Researcher: The surface this minibinder covers on the bacterial acetylacetone-cleaving enzyme consists of a helix near the C-terminus, the strand leading into it, and loops from the N-terminal region.

The target sequence is: MDYCNKKHTAEEYVKISDNNYVPFPEAFSDGGITWQLLHSSPETSSWTAIFNCPAGSSFASHIHAGPGEYFLTKGKMEVRGGEQEGGSTAYAPSYGFESSGALHGKTFFPVESQFYMTFLGPLNFIDDNGKVIASIGWAEAQGAWLATKNEAA

The 93-residue binder starts as: MSRLERIAKRVASLLTPEQREKFYKYLSKKDFDDDEDFFYFIFLVGMFLKKNKIKNEKILDILAEEAEEFYREHGLPSNPYFLPLLRLKYMKR

Co-folded model of the target and the binder:
């Protein structure tokens, strides 16, 4: 059976609603980041989500296994430690691109921020030695978001 | 018997009678599609373990084994870090 031939229904239109945000896993974040999965695609191995990032919040260290494109709608995002550590800071409104293999020591939000992103592959979370310890692709994102959302309801 | 019913039985075999009754009640609230809801179902089982403070890692091994079978059967890329993901999400101290 070829899973990619199954009906992969995402609504043609997905309304962004405060009620659909759930906590992002604390194993991979700090400071109360919440998220809503907007689309997942087995056919393209991609997934799209929108994130609400409180001031002082962060994502744990990770590698983008495939490229990704994001749009920062609010606030600012410090990538790879910000400019002080040789990284960069994105300011809303802005578009950003993450190369396949991009390594992020930490993604930090000094002020309340929001962005959405399409991931063309999994996020590989890493330990302090750069060893991959968990991988979240379209399937894991779909399962985890749905399970968390339905438990909160 | 559906795939998800079979997985539920494997998990239930490692639960106490009281936990098993709660487990089946927890799952009965949903009408699962065997393929489209596979990962949703797997993560719901993980959440049940966490919510009920069940520290049986053999259950996570079953879930990861079933996920590996699902990847293979459907021609999807395997995720060798699926079991570590489950441990980080659901066996947190």
């Amino acid at each position: 059976m070829d899973y990619c031939n199954k009906k992969h229904t995402a609504e043609e239109y997905v309304k962004i609603s405060d009620n659909n945000y759930v906590p992002f896993p604390e194993a991979f974040s700090d400071g109360g980041i919440t998220w809503q999965l907007l689309h997942s695609s087995p056919e393209t191995s991609s997934w799209t989500a929108i994130f609400n990032c409180p001031a002082g919040s962060s994502f744990a260290s990770h590698i983008h296994a495939g490229p990704g494109e994001y749009f920062l709608t609010k606030g600012k995002m410090e990538v790879r430690g910000g400019e002080q550590e040789g990284g960069s800071t994105a300011y809303a409104p802005s578009y950003g691109f993450e190369s396949s293999g991009a390594l992020h020591g930490k993604t930090f939000f000094p002020v309340e921020s929001q962005f959405y992103m399409t991931f063309l592959g999994p996020l590989n979370f890493i330990d302090d030695n750069g060893k991959v310890i968990a991988s979240i692709g379209w399937a894991e994102a779909q399962g985890a978001w749905l399970a968390t959302k339905n438990e909160a309801a | 018997m559906s795939r998800l019913e079979r997985i539920a039985k494997r998990v239930a075999s490692l639960l106490t009678p009281e936990q098993r009754e709660k487990f089946y009640k927890y799952l009965s609230k949903k009408d699962f599609d065997d393929d489209e809801d596979f990962f949703y179902f797997i993560f719901l089982v993980g959440m049940f373990l966490k919510k009920n403070k069940i520290k049986n890692e053999k259950i996570l091994d079953i879930l990861a084994e079933e996920a590996e079978e699902f990847y293979r059967e459907h021609g999807l890329p395997s995720n060798p870090y699926f079991l570590p993901l489950l441990r980080l999400k659901y066996m947190k101290r």

How do they meet?

Modeller: The binder's third helix lies against the target helix, while its fifth helix and the preceding loop cover the strand and the target's Phe28. Every structure and binding effect discussed here is computed, with nothing measured. Each mutant of the binder is compared with the parent sequence, meaning the best design up to that point.

Researcher: What does leucine 85 to isoleucine do?

Modeller: It is predicted to be deleterious. Leu85, in the fifth helix, rests against the target's Phe28, Ala134, Ile136 and Glu140. Isoleucine branches closer to the backbone and may fit differently, but the mutant cannot be placed reliably on the target, so that remains a guess.

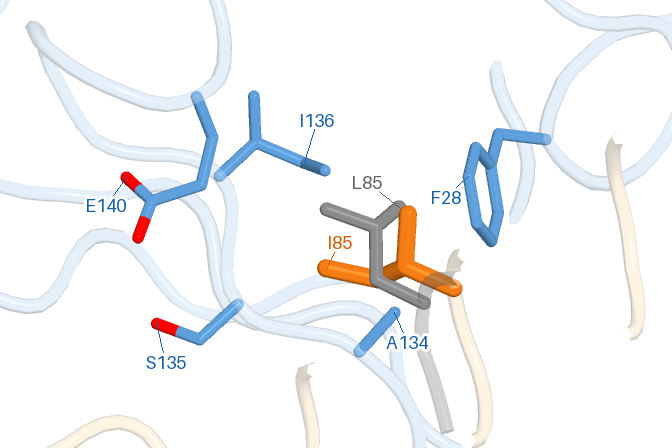
Leucine 85 to isoleucine, with the old side chain gray, the new one orange, and target residues including Phe28, Ala134 and Ile136 blue. In every panel, a dashed line is a polar contact in that particular model; a bond that most other predictions lack is treated as absent in the text.

Researcher: And tyrosine 40 to valine, in the third helix?

Modeller: That mutant is about as likely to bind, by the model, and the parent sequence stays. Tyr40 covers the target's Leu146, Ala147 and Asn150 and hydrogen-bonds to Asn150. Valine reaches only Leu146, and the binder's His74 also leaves the target's Met1. Those lost contacts appear dispensable here.

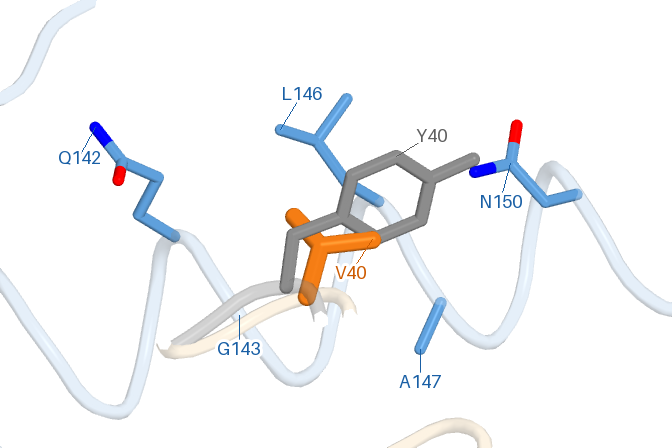
Tyrosine 40 to valine, beside the target's Leu146, Ala147 and Asn150.

Researcher: How does tyrosine 81 to asparagine fare?

Modeller: By the model, it is less likely to bind. From the loop before the fifth helix, Tyr81 lies across the target's Val132, Ala134 and Ser135. A small amide may be unable to replace the ring's broad surface, though there is no dependable structure of this mutant's complex to show it.

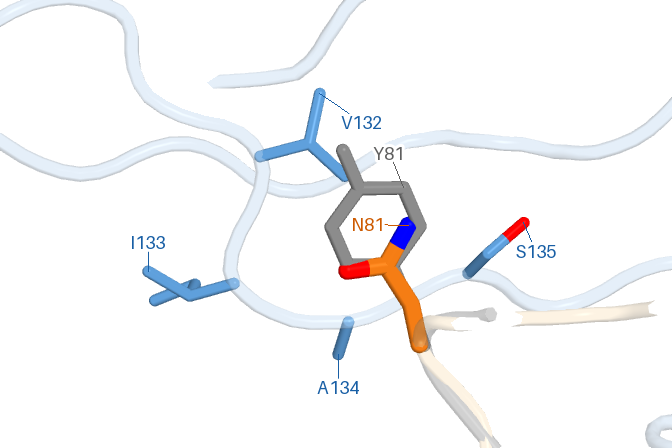
Tyrosine 81 to asparagine, along target residues Val132 to Ser135.

Researcher: What about lysine 30 to phenylalanine?

Modeller: This swap is predicted to be beneficial and enters the parent sequence. Lys30, in a loop, has no lasting contact with the target, whereas Phe30 settles against Asn150 and Glu151 at the end of the target helix. The binder's Leu44 also reaches Glu151, while its Leu85 loses the target's Glu140. Better coverage of the helix end may contribute.

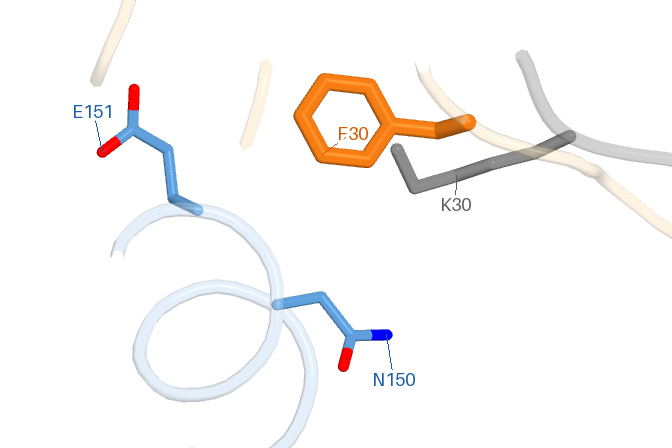
Lysine 30 to phenylalanine, near the target's Asn150 and Glu151.

Researcher: At that same position, what does phenylalanine 30 to tyrosine do?

Modeller: It makes the design less likely to bind, by the model, so Phe30 stays. Either ring touches the target's Asn150 and Glu151. The chemical difference is just a hydroxyl, and the contacts do not explain its cost.

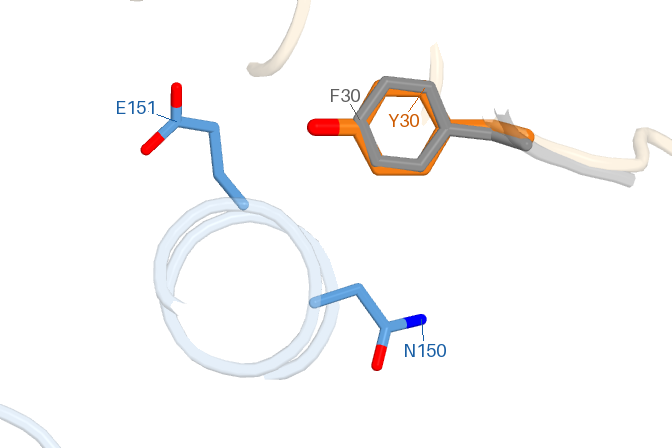
Phenylalanine 30 to tyrosine, with the target's Asn150 and Glu151.

Researcher: And leucine 88 to tyrosine, in the fifth helix?

Modeller: It is predicted to be strongly deleterious. In the parent sequence, Leu88 meets the target's Phe28 and Ile133, and tyrosine keeps the same partners. A larger ring with a polar tip may suit this hydrophobic patch poorly, but the contacts alone cannot account for so large a drop.

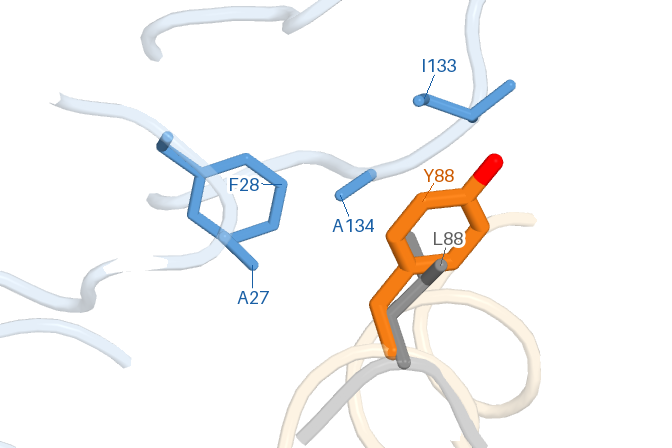
Leucine 88 to tyrosine, next to the target's Phe28 and Ile133.

Researcher: What happens with methionine 47 to glutamate?

Modeller: The swap is predicted to be neutral and is not kept. Met47, in the third helix, lies on the target's Ala147, Thr148 and Glu151. Glutamate retains only Glu151, bringing negative charges together, and the binder's Leu76 loses the target's Trp138. One might expect a penalty, and its absence is unexplained.

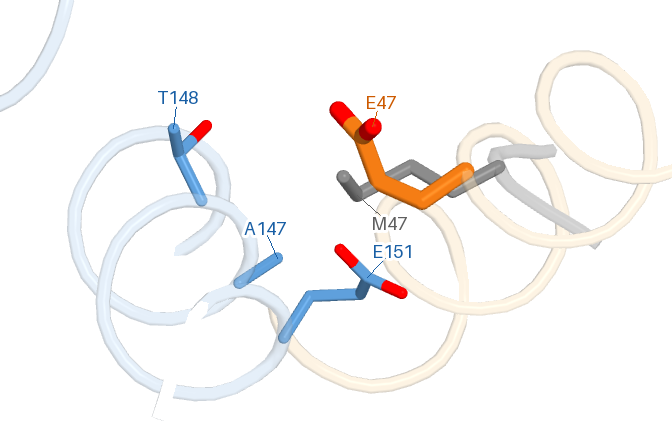
Methionine 47 to glutamate, facing the target's Ala147, Thr148 and Glu151.

Researcher: How about leucine 76 to arginine?

Modeller: This mutant is less likely to bind, by the model. Leu76 sits in a loop against the target's Trp138. Arginine instead forms a salt bridge with the target's Glu140, and the binder's Asn79 loses its hydrogen bond to the target backbone at Ser135. The charge pair probably fails to repay the lost packing and hydrogen bond.

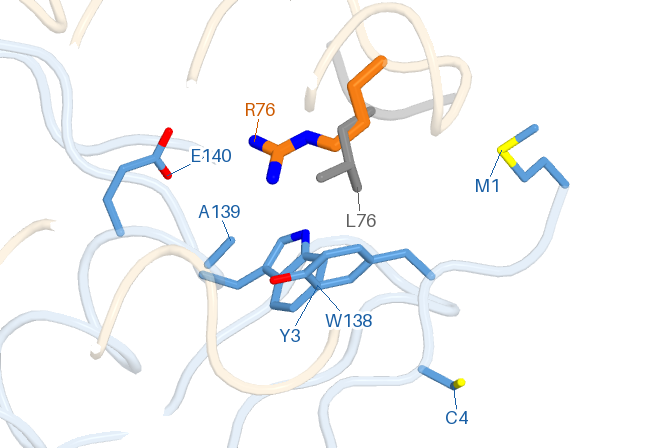
Leucine 76 to arginine, near the target's Tyr3, Trp138 and Glu140.

Researcher: What does tyrosine 26 to aspartate do, in the second helix?

Modeller: By the model, that design is far less likely to bind. Tyr26 both leans on the target's Glu151 and hydrogen-bonds to it. Aspartate is much shorter and shares the charge of Glu151, which could explain the loss, although the mutant's placement is too uncertain to inspect.

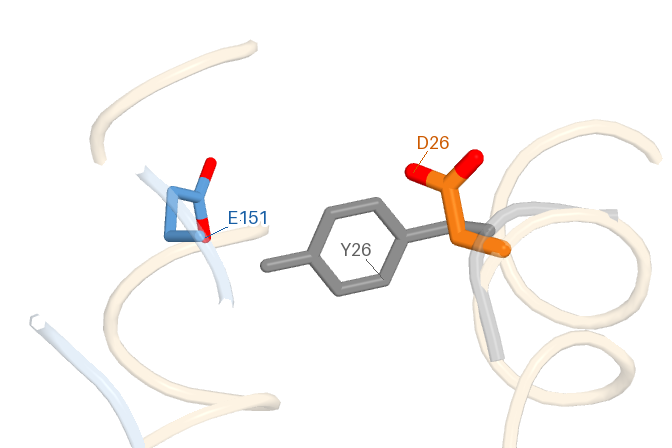
Tyrosine 26 to aspartate, with the target's Glu151.

Researcher: And leucine 85 to phenylalanine?

Modeller: The predicted effect is deleterious. Phenylalanine touches the target's Phe28, Ala134 and Ile136, just as Leu85 does in the parent sequence. Its extra bulk finds no new partner and may fit less comfortably.

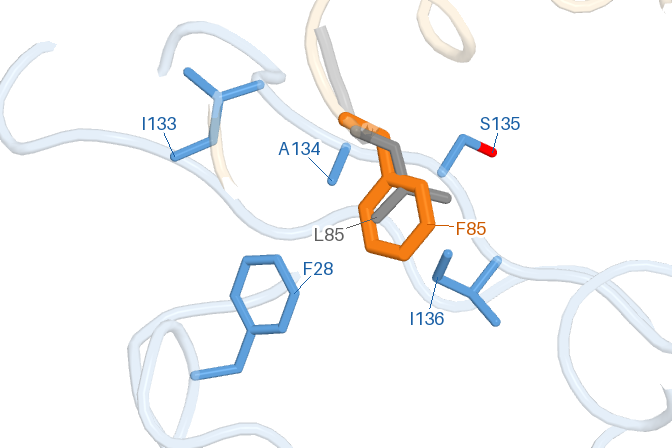
Leucine 85 to phenylalanine, among the target's Phe28, Ala134 and Ile136.

Researcher: What about leucine 85 to aspartate?

Modeller: That is predicted to be neutral, and leucine stays. Aspartate gives up the contacts with the target's Phe28, Ala134 and Ile136 and forms no stable replacement. The contacts do not explain this tolerance, which cautions against calling hydrophobic packing essential at this position.

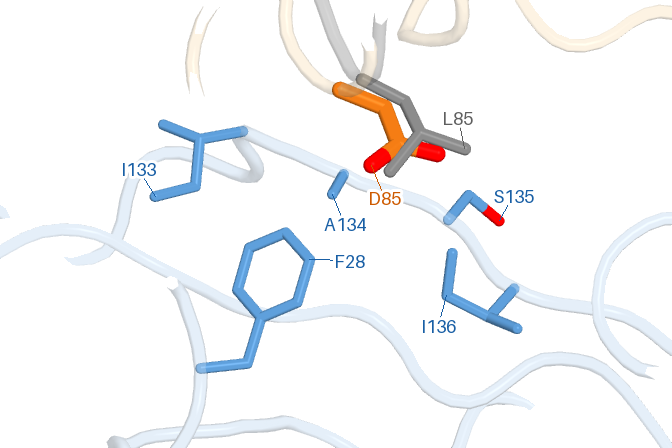
Leucine 85 to aspartate, with the target's Phe28, Ala134 and Ile136.

Researcher: And leucine 85 to glutamate?

Modeller: Here the mutant is less likely to bind, by the model. Of leucine's target partners, glutamate keeps only Phe28. The binder's Leu88 also comes away from the target's Phe28 and Ile133, and the binder's Tyr81 shifts along the target strand from Ser135 to Ile133. Aspartate spares these neighbours, so disturbing them may matter more than the charge itself.

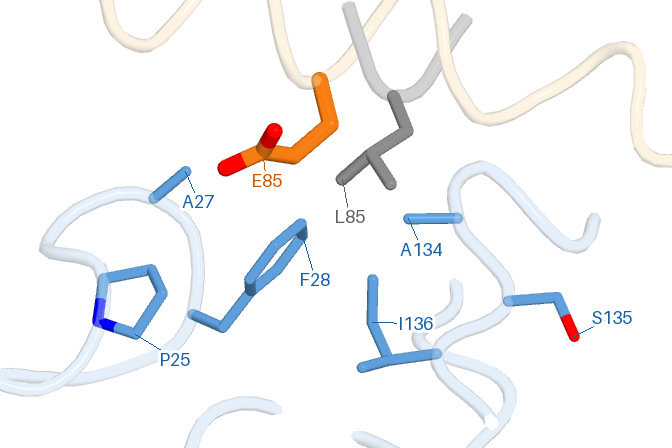
Leucine 85 to glutamate, near the target's Phe28, Ala134 and Ile136.

Researcher: How does tyrosine 71 to methionine fare, in the fourth helix?

Modeller: It is predicted to be strongly beneficial, and the mutant becomes the parent sequence. Tyr71 hydrogen-bonds to the target's Glu140, while Met71 nestles against the target's Trp138. The binder's Asp35 and Leu85 also regain contact with the target's Tyr3 and Glu140, respectively. A flexible, sulfur-containing chain suits an aromatic face and plausibly offers more than a hydrogen bond that must compete with water.

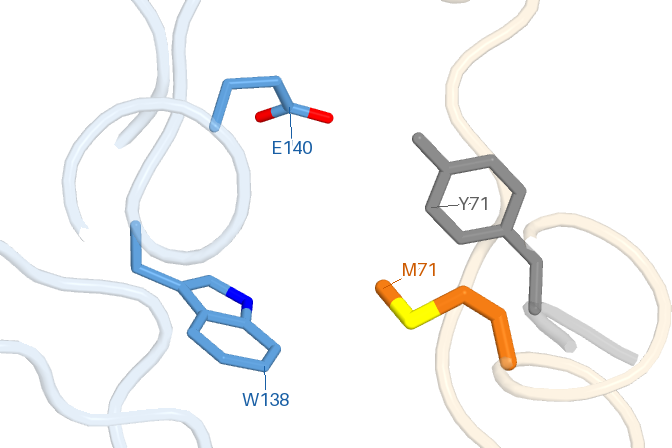
Tyrosine 71 to methionine, beside the target's Trp138 and Glu140.

Researcher: What happens with aspartate 35 to valine?

Modeller: The design becomes far less likely to bind, by the model. Asp35, in a loop, touches the target's Tyr3, but valine holds no consistent contact. The binder's Phe30 and Leu44 lose the target's Glu151, and its Met71 loses the target's Trp138, which the binder's Phe39 now touches. Such scattered changes suggest that altering this loop shifts how the binder sits.

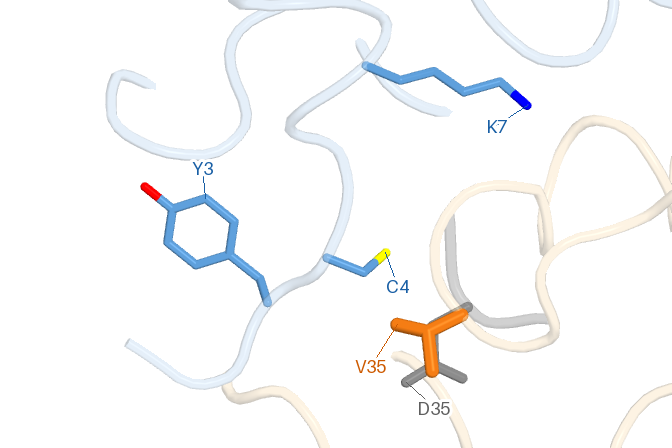
Aspartate 35 to valine, near the target's Tyr3, Cys4 and Lys7.

Researcher: What about tyrosine 81 to histidine, proline 84 to asparagine and lysine 89 to methionine together?

Modeller: The combination is predicted to be beneficial, and all three swaps join the parent sequence. His81 preserves tyrosine's contacts with the target's Val132, Ala134 and Ser135. In the fifth helix, Pro84 only grazes the target's Ile133, whereas Asn84 hydrogen-bonds to its backbone. Met89 rests on the target's Pro25, which Lys89 hardly reaches. The backbone bond and the nonpolar contact could both help, but no single swap can be credited.

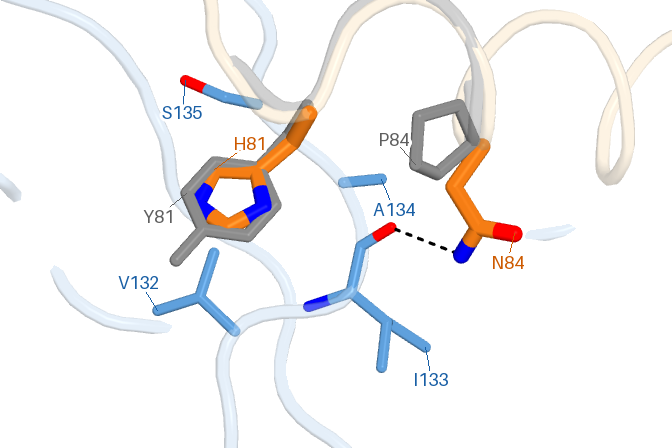
Tyrosine 81 to histidine and proline 84 to asparagine, along target residues Val132 to Ser135.

Researcher: And phenylalanine 43 to leucine, in the third helix?

Modeller: A strongly deleterious effect is predicted. Phe43 covers the target's Glu140, Gly143 and Ala144, where the small glycine and alanine leave room for a ring. Leucine no longer reaches Glu140. The binder's Met71 also loses the target's Trp138, although its Met89 gains the target's Phe28. The ring may help seat the surrounding interface.

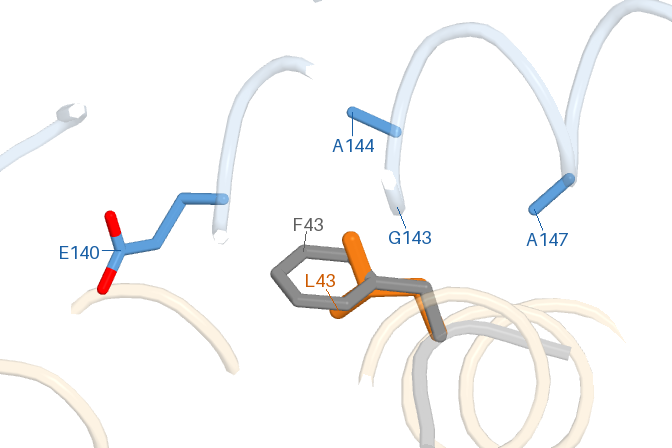
Phenylalanine 43 to leucine, over the target's Glu140, Gly143 and Ala144.

Researcher: What does phenylalanine 30 to glutamine do?

Modeller: By the model, the mutant is about as likely to bind as the parent sequence, which keeps Phe30. The ring now rests on the target's Asn150, and glutamine merely brushes it. Meanwhile the binder's Glu36 touches the target's Asn5, hydrogen-bonds to it through its own backbone, and bonds to the target backbone at Lys6. These gains may offset the lost packing.

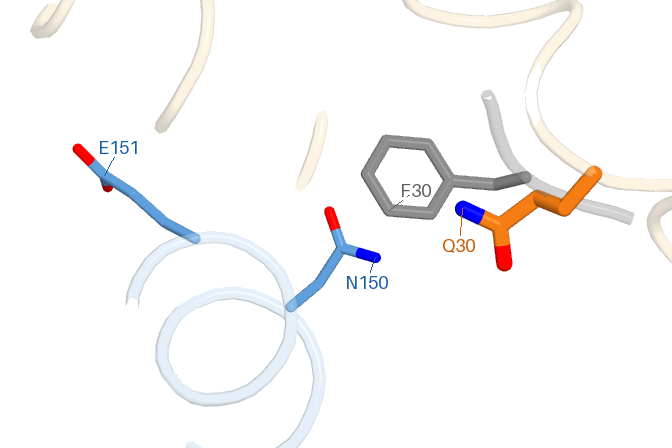
Phenylalanine 30 to glutamine, beside the target's Asn150 and Glu151.

Researcher: Which design is best overall?

Modeller: It carries lysine 30 to phenylalanine, tyrosine 71 to methionine, tyrosine 81 to histidine, proline 84 to asparagine and lysine 89 to methionine. By the model, it is far more likely to bind than the starting design, and its interface is predicted with confidence.

Its sequence is: MSRLERIAKRVASLLTPEQREKFYKYLSKFDFDDDEDFFYFIFLVGMFLKKNKIKNEKILDILAEEAEEFMREHGLPSNPHFLNLLRLMYMKR

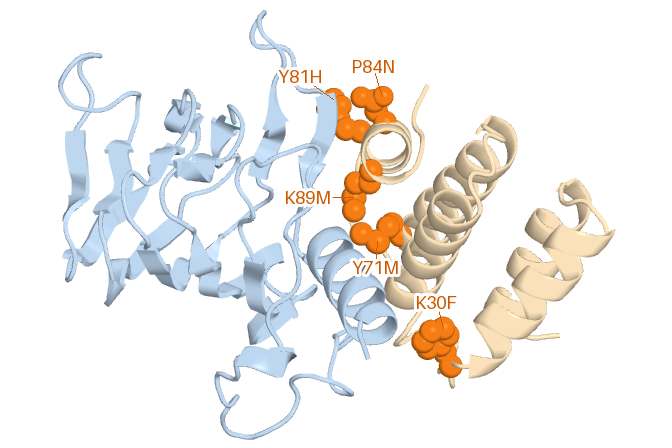
The whole final complex, with the target pale blue, the binder pale orange, and side chains that differ from the start as orange spheres.

Researcher: So what does this target want from a binder?

Modeller: Along the target helix, the predictions favor the binder's Phe43 over the target's Gly143 and Ala144, its Tyr26 hydrogen-bonding to the target's Glu151, and its nonpolar Met71 and Leu76 against the target's Trp138. At binder position 30, phenylalanine is preferred to lysine or tyrosine, though glutamine does about as well.

Along the target strand, they favor a ring at binder position 81, with histidine tested only alongside Asn84 and Met89, and leucine at 88 against the target's Phe28 and Ile133. Binder position 85 takes leucine or aspartate over isoleucine, phenylalanine or glutamate, while positions 40 and 47 tolerate valine and glutamate, respectively.

The predictions argue most strongly against replacing the binder's Tyr26 with aspartate, Asp35 with valine, Phe43 with leucine or Leu88 with tyrosine. They also discourage trading nonpolar contact with the target's Trp138 for a hydrogen bond or salt bridge to its Glu140.